# Shaping a minibinder for a dioxygenase ferredoxin

The target is the ferredoxin subunit of 3-phenylpropionate/trans-cinnamate dioxygenase from Actinomycetota. Its binding site combines an acidic patch with loops that carry aromatic side chains.

Target sequence: MSEQLACMVADLKPGSAMLAELTLENGADVPVAIVRADDGDFYAIDDMCTHGEVSLSDGDVEGCFVECWGHGSRFDVRTGEPDELPAITPVKTYPVRVDGERVLVDVDAPKNSQKENA

The starting binder, 94 residues in four helices: SDAEAERLAKRGLKEALKLEARVKRLRLARFKRKNPELSDAEAERVFEARWHRQFGPKGLVMREYDGAETPAQKLAVVQFLIPVLRRIIRRLLQ

This is the structural model for those sequences.
Amino acid sequence: MSEQLACMVADLKPGSAMLAELTLENGADVPVAIVRADDGDFYAIDDMCTHGEVSLSDGDVEGCFVECWGHGSRFDVRTGEPDELPAITPVKTYPVRVDGERVLVDVDAPKNSQKENA
Amino acid sequence: SDAEAERLAKRGLKEALKLEARVKRLRLARFKRKNPELSDAEAERVFEARWHRQFGPKGLVMREYDGAETPAQKLAVVQFLIPVLRRIIRRLLQ
């Protein structure tokens, strides 16, 4: 099981994000933005904006989107797809499971292409 | 290398810095609205720490401007940033 504890449910109010520093199976660090959407659902995406070198976990959350504070790129947290220029490259998204009070993320199974589902 | 490019880049830098300051104020206002449990002083301290973590002591505009090597590259930086910052301001005002 490659799922890791990223945060507790209580750590994050709806409409906010936080940084989780998780680890790939190979030992490499992967900084992940844990985003709780306005509706209360949790998502996990790469923390680094694909247009710039700015942290998305420090950006603004609105609905199911996160806006990078740098150049104002905006990403749909459900798909990783950019919604507003200048970003044109998706961020990686990761599976998230809420287990009671725990938010679990699998950074070894990114969901970027959607065709990797069984 | 052209003295004209350097003059235009410096003029653009002044405008970009002004726009960045306005973006910062608008993002702080949004941060306070999203965190009503924080006092103004607390919200300002937390926001400033986050801004500094993202952009450093110089901020985004100066970081990108100083990262460019030539006056032509610096001019290109500000020509890119100005419309970007104006679009962000429009979005934040909506």

On the target, the acidic residues include Asp58, Asp60, Glu62, Glu67 and Glu84, while Trp69, Gly70 and His71 share a loop. Every structure and binding outcome here is computed, and none has been measured. Each mutant is built from the best design so far, the parent, and compared with it.

## 1. Glu15Leu + Gln54Asn + Val84Thr

The binder's Gln54, in helix 2, touches target Ser55 and Asp58. Its Val84, in helix 4, meets target His71, and its Glu15, in helix 1, has no steady contact. Does replacing all three help or harm binding?

It is predicted to help, and this mutant becomes the parent. Asn54 keeps a hydrogen bond to the target's Ser55 backbone, adds one to Asp58 and reaches Val54. Thr84 still meets His71, and Leu15 stays off the target. The shorter amide may fit better, though no replacement is isolated.

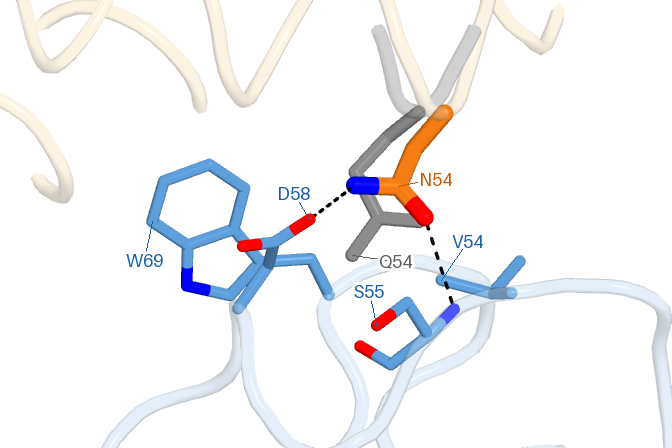
Gln54Asn, with the old side chain in gray, the new one in orange, and target Val54, Ser55, Asp58 and Trp69 in blue. Throughout, dashed lines are the polar contacts of just the one model drawn; a bond that most other predictions lack is treated as absent in the text.

## 2. Leu85Gln

The binder's Leu85, in helix 4, makes no lasting target contact. Does glutamine improve, impair or maintain binding?

It likely improves predicted binding, and is carried forward. Gln85 has no steady partner on the target either, so the contacts don't explain the gain.

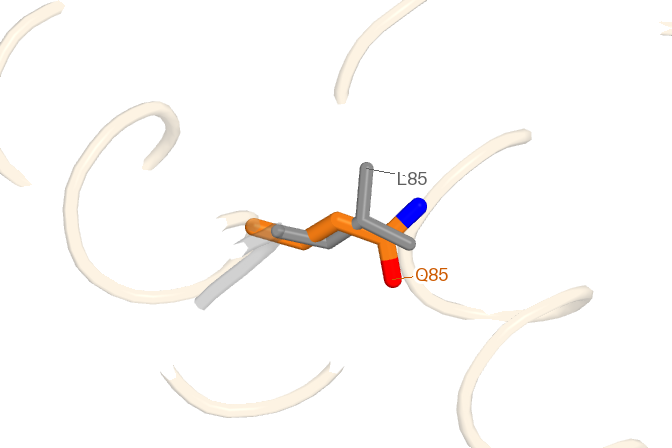
Leu85Gln, with no target residue near enough to draw.

## 3. Thr84Ile

Binder Thr84 rests against target His71. How does isoleucine compare?

Binding is expected to be comparable, so threonine stays. Ile84 also touches His71, suggesting the hydroxyl is dispensable, although nearby binder residues Ile88 and Arg91 lose some contact.

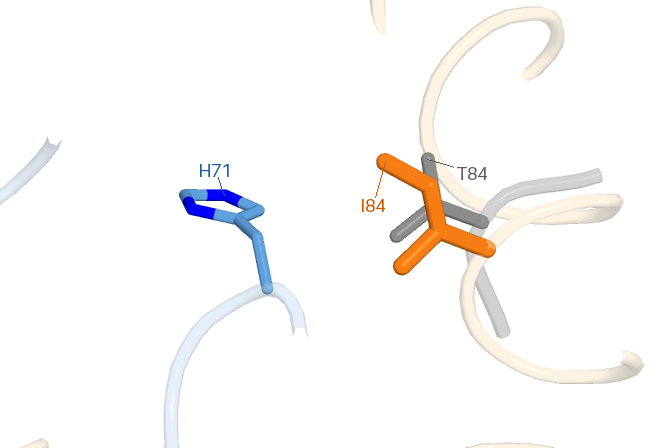
Thr84Ile beside target His71.

## 4. Ile88Ser

In helix 4, binder Ile88 lies against target His71 and Gly72. Would serine be an upgrade?

No, it is a predicted downgrade. Ser88 only grazes target Glu67 and Gly72, and is probably too small to cover this surface.

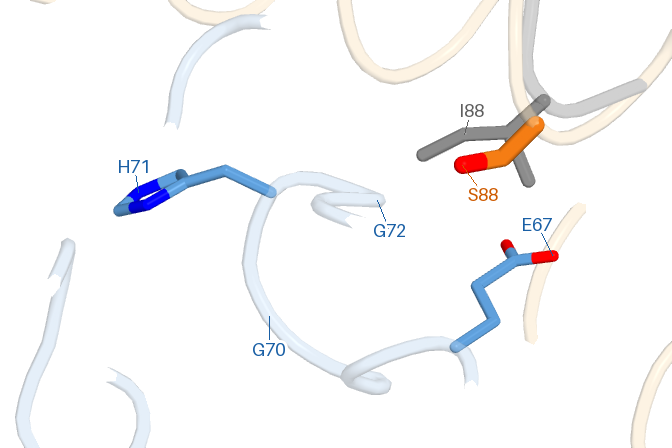
Ile88Ser with target Glu67, Gly70, His71 and Gly72.

## 5. Arg50Lys + Asn54Gln

In helix 2, binder Arg50 forms a salt bridge with target Asp58 and leans on Trp69. Binder Asn54 contacts target Val54, Ser55 and Asp58. Do these conservative replacements help or harm?

They harm modelled binding. Lys50 keeps the arginine's contacts, and Gln54 keeps the hydrogen bonds but loses Val54. The longer amide may fit less snugly, but either replacement could be responsible.

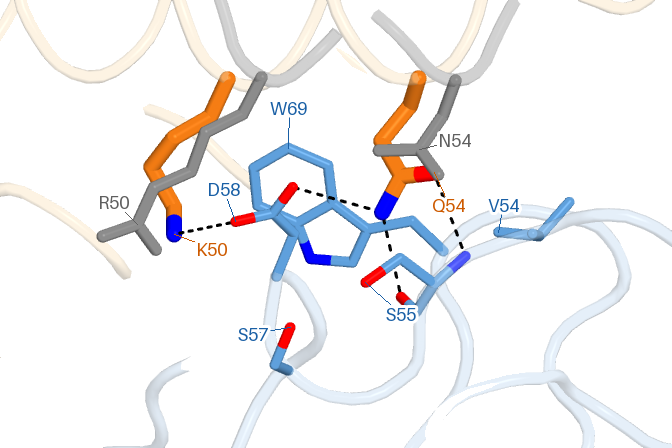
Arg50Lys and Asn54Gln with target Val54, Ser55, Asp58 and Trp69.

## 6. Arg30Asn + Trp51Val

Binder Arg30, in helix 1, forms salt bridges with target Asp60 and Glu62 and hydrogen-bonds to the Val61 backbone. Binder Trp51, in helix 2, presses against target Trp69. Does replacing both improve, impair or maintain binding?

The prediction is that it impairs binding. Asn30 hardly reaches the acids, though binder Lys34 picks up Glu62. Val51 still touches Trp69, with a much smaller side chain. Lost charge pairing or lost aromatic surface could explain the drop.

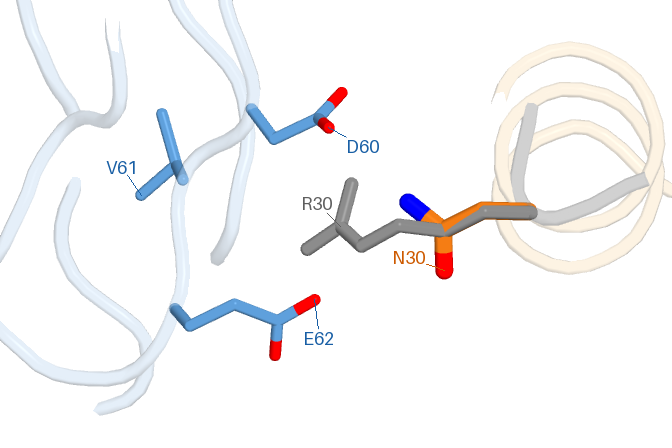
Arg30Asn with target Asp60, Val61 and Glu62.

## 7. Arg27Leu + Phe55Leu + Arg87Val

Binder Arg27, in helix 1, pairs with target Asp60 and Glu67 and touches Trp69. Phe55, in helix 2, covers target Val54, Trp69 and Gly70. Arg87, in helix 4, hydrogen-bonds to the target's Leu85 backbone. How does this mutant fare against the parent?

Its expected binding is far weaker. Leu27 keeps Trp69 but cannot form salt bridges, while Leu55 and Val87 only skim the target. Losing charge pairing and aromatic contact together probably explains the large drop.

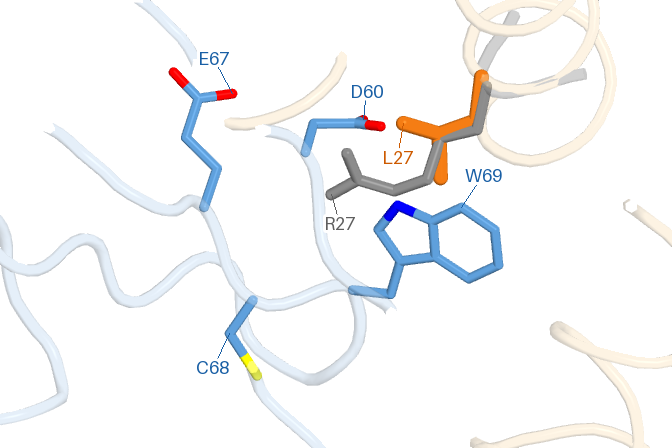
Arg27Leu with target Asp60, Glu67, Cys68 and Trp69.

## 8. Lys34Gly + Thr84Ser

At the end of helix 1, binder Lys34 pairs with target Asp38, and its backbone hydrogen-bonds to target Lys13. Binder Thr84 touches His71. Would smaller residues be an upgrade?

No, they are a computed downgrade. Gly34 retains the backbone bond but loses the salt bridge, and Ser84 trades packing for a hydrogen bond to the His71 backbone. Either loss may matter, and glycine may also loosen the helix.

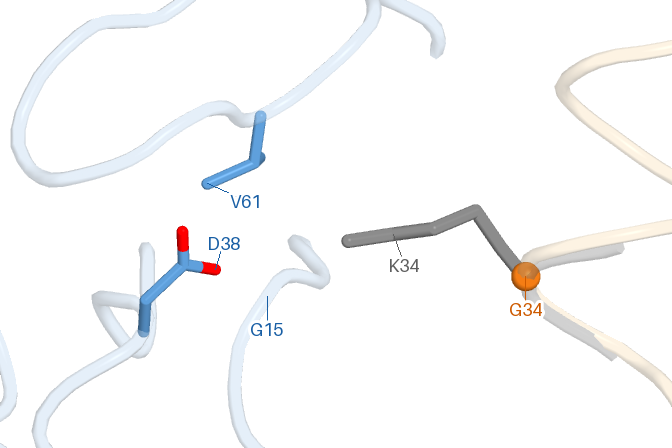
Lys34Gly with target Gly15, Asp38 and Val61.

## 9. Trp51Ile

Binder Trp51 sits against target Trp69. Does isoleucine help or harm?

It harms predicted binding. Ile51 still touches Trp69, as valine did in mutant 6, so hydrophobic contact alone seems insufficient. The broad indole ring probably suits the target's tryptophan better.

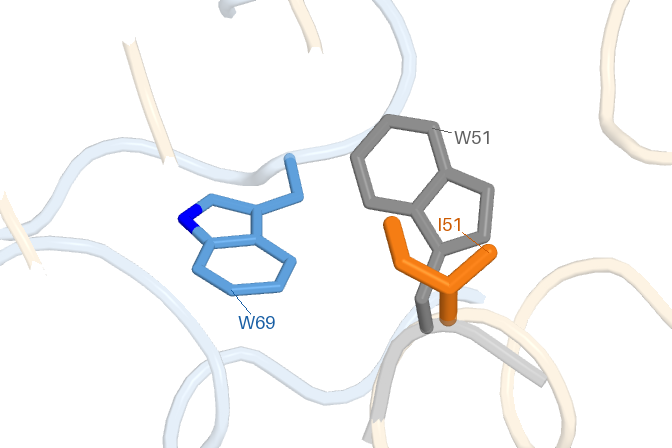
Trp51Ile beside target Trp69.

## 10. Leu60Ser + Arg87Trp

Binder Leu60, in helix 3, contacts target Gly70 and His71, while Arg87 bonds to the target's Leu85 backbone. Is binding improved, impaired or maintained when both change?

It is predicted to be impaired. Ser60 loses steady contact, and Trp87 gives up the hydrogen bond to lie against target Gly72 and Glu84. The new ring apparently fails to make up for the losses.

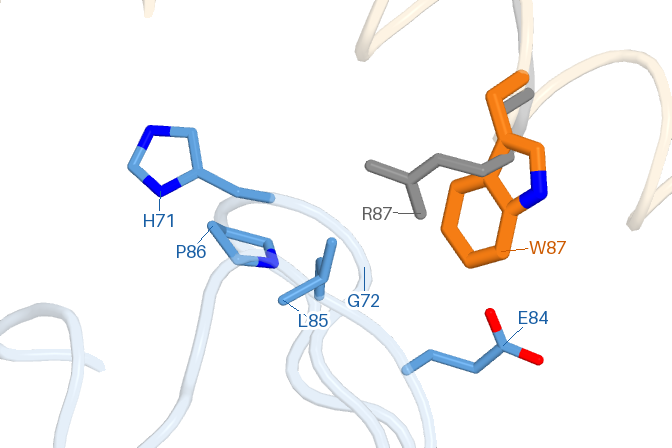
Arg87Trp with target Gly72, Glu84 and Leu85.

## 11. Arg30Val + Phe55Asp

Binder Arg30 pairs with target Asp60 and Glu62, and binder Phe55 covers Val54, Trp69 and Gly70. Where does replacing them leave binding relative to the parent?

Modelled binding is greatly impaired. Val30 just brushes Asp60, and Asp55 has no stable contact. Putting a negative charge in place of a ring near an acidic surface is plausibly costly, though its share is not isolated.

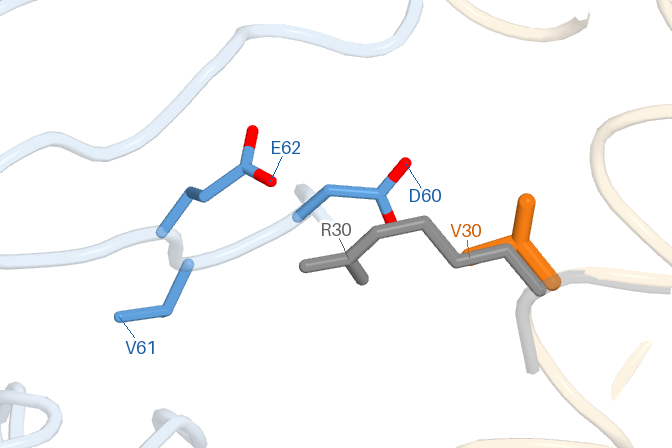
Arg30Val with target Asp60, Val61 and Glu62.

## 12. Arg30Lys + Phe80Ala + Ile88Leu

Binder Arg30 engages the acidic patch. In helix 4, Phe80 touches target His71 and Pro86, and Ile88 touches His71 and Gly72. Would this trio be an upgrade?

No, a downgrade is expected. Lys30 preserves the salt bridges but not the Val61 bond, Ala80 loses the target, and Leu88 keeps only His71. Thinner packing around His71 is a plausible cause.

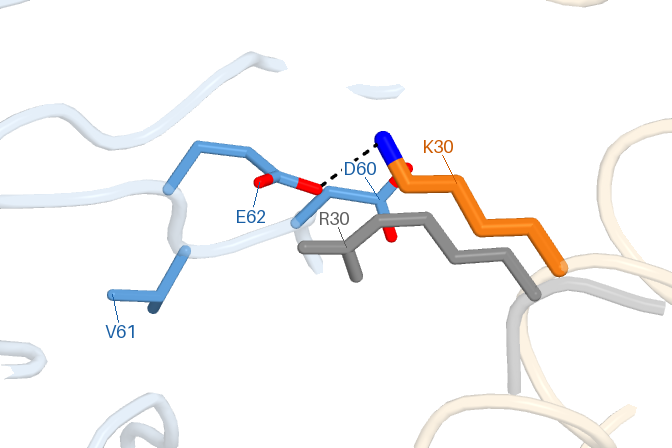
Arg30Lys with target Asp60, Val61 and Glu62.

## 13. Arg30Asn + Pro36Glu + Arg53Lys

Binder Arg30 bridges to target Asp60 and Glu62, Pro36 in the following loop grazes target Lys13, and Arg53 in helix 2 pairs with target Asp58. Do these replacements help or harm?

Neither, really, by prediction, so the parent stays. Asn30 loses its salt bridges, Glu36 has no steady contact, and Lys53 keeps Asp58. Binder Arg33 takes up Glu62, perhaps compensating. This hints that Trp51Val was the costlier replacement in mutant 6.

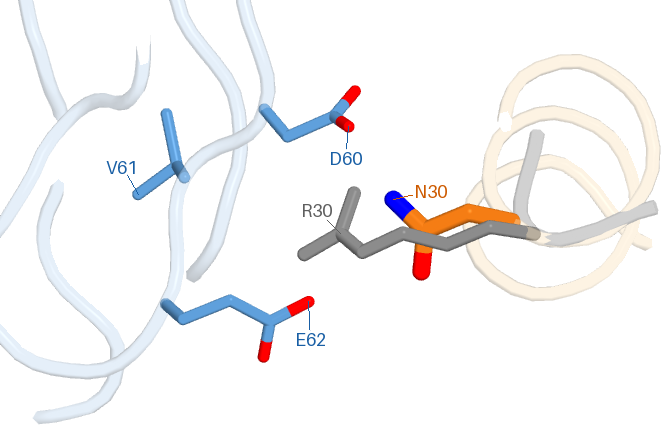
Arg30Asn near target Asp60, Val61 and Glu62.

## 14. Arg30Phe + Leu60Phe

Binder Arg30 contacts target Asp60, Val61 and Glu62, and binder Leu60 contacts Gly70 and His71. Do phenylalanines improve, impair or maintain binding?

They likely maintain computed binding, and the parent is kept. Phe30 rests on Asp60 without salt bridges, and Phe60 retains the leucine's partners, though binder Glu64 and Ile88 lose His71. A charge at position 30 appears optional here.

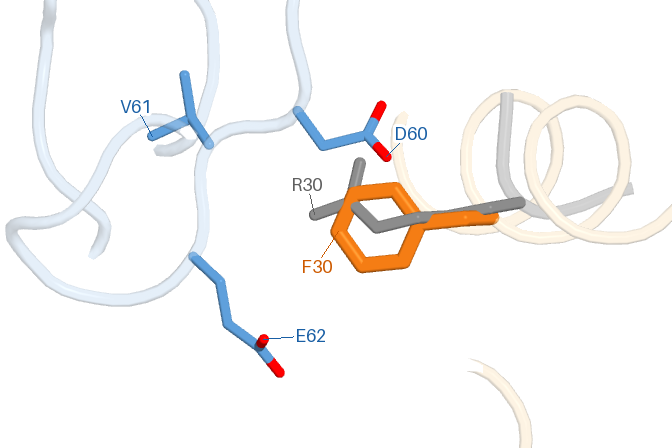
Arg30Phe with target Asp60, Val61 and Glu62.

## 15. Leu8Arg + Arg50Lys

Binder Leu8, in helix 1, has no steady target contact, while Arg50 pairs with Asp58 and touches Trp69. How does this mutant compare with the parent?

Binding is expected to improve, and both replacements are carried forward. Arg8 stays off the target, and Lys50 touches Asp58 and Trp69 without a salt bridge. The contacts don't explain the gain, and Arg50Lys also appeared in mutant 5, which fared worse, so neither replacement can take the credit.

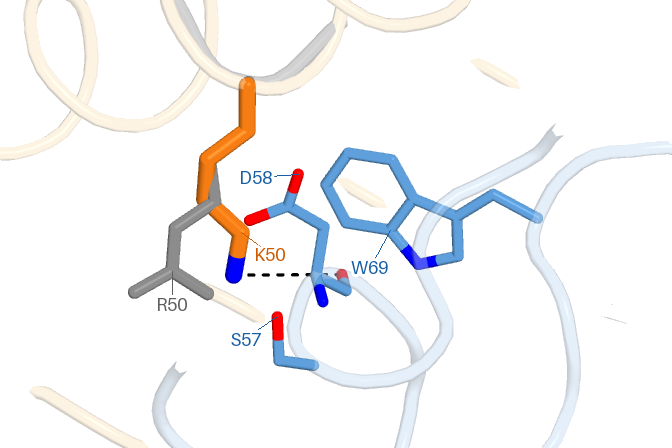
Arg50Lys with target Ser57, Asp58 and Trp69.

## 16. Glu64Asp

Binder Glu64, in helix 3, hydrogen-bonds to target His71. Would a shorter acid be an upgrade?

No, the prediction is more of a wash, and glutamate stays. Asp64 also bonds to His71, so either length seems to reach.

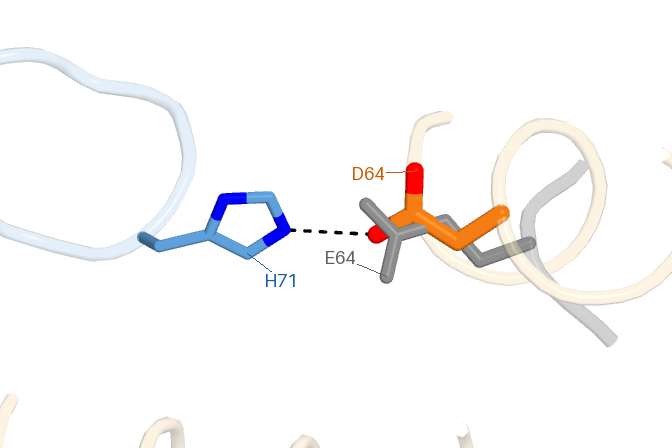
Glu64Asp beside target His71.

## 17. Phe55His

Binder Phe55 spans target Val54, Trp69 and Gly70. Does histidine help or harm?

It is predicted to harm binding. His55 touches Trp69 and hydrogen-bonds to its backbone, but loses Val54 and Gly70. A large nonpolar ring seems worth more than that bond, consistent with the leucine and aspartate mutants.

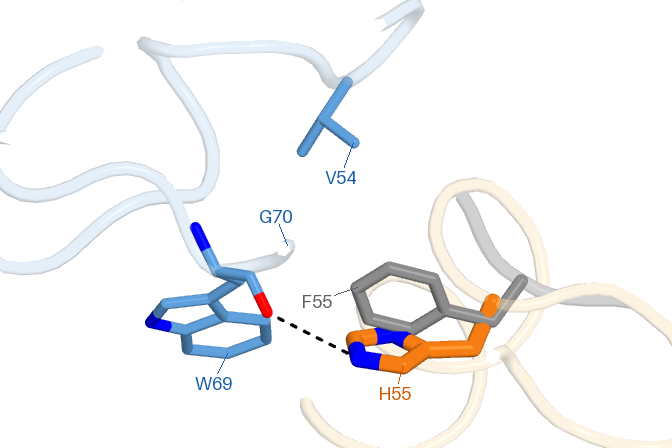
Phe55His with target Val54, Trp69 and Gly70.

## What this target wants

The best design is mutant 15, with far better predicted binding than the start and a confidently modelled interface. It carries Leu8Arg + Glu15Leu + Arg50Lys + Gln54Asn + Val84Thr + Leu85Gln.

Its sequence: SDAEAERRAKRGLKLALKLEARVKRLRLARFKRKNPELSDAEAERVFEAKWHRNFGPKGLVMREYDGAETPAQKLAVVQFLIPTQRRIIRRLLQ

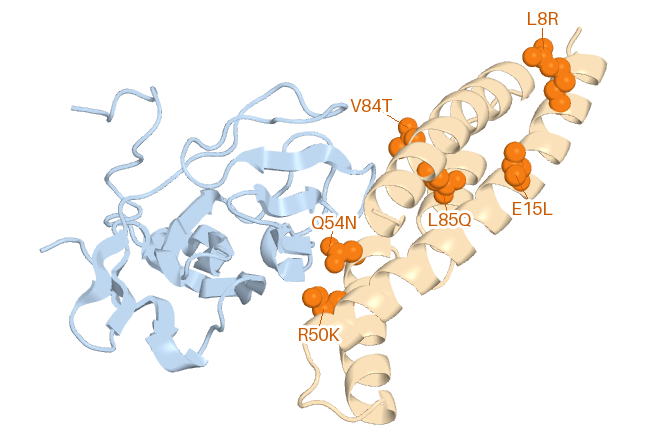
The final complex, with the target in pale blue, the binder in pale orange and side chains that differ from the start as orange spheres.

The predictions favor bulky, largely nonpolar side chains around the target's Trp69 to Gly72 stretch. Single replacements make the clearest case for binder Trp51, Phe55 and Ile88, while combined ones suggest keeping Phe80 and a large hydrophobic residue at 60. Near target His71, binder position 84 accepts threonine or isoleucine, and 64 accepts either acid.

Around this core, the favored design meets the target's acids with Arg27, Lys50, Arg53, Arg87 and Arg91, and hydrogen-bonds through Asn54, though none of these was changed alone. Binder Arg30 looks more replaceable than its salt bridges suggest, and positions without target contact, such as 85, can matter too.

The predictions argue against shrinking the core side chains, trading their coverage for a hydrogen bond, or putting an acid at binder position 55.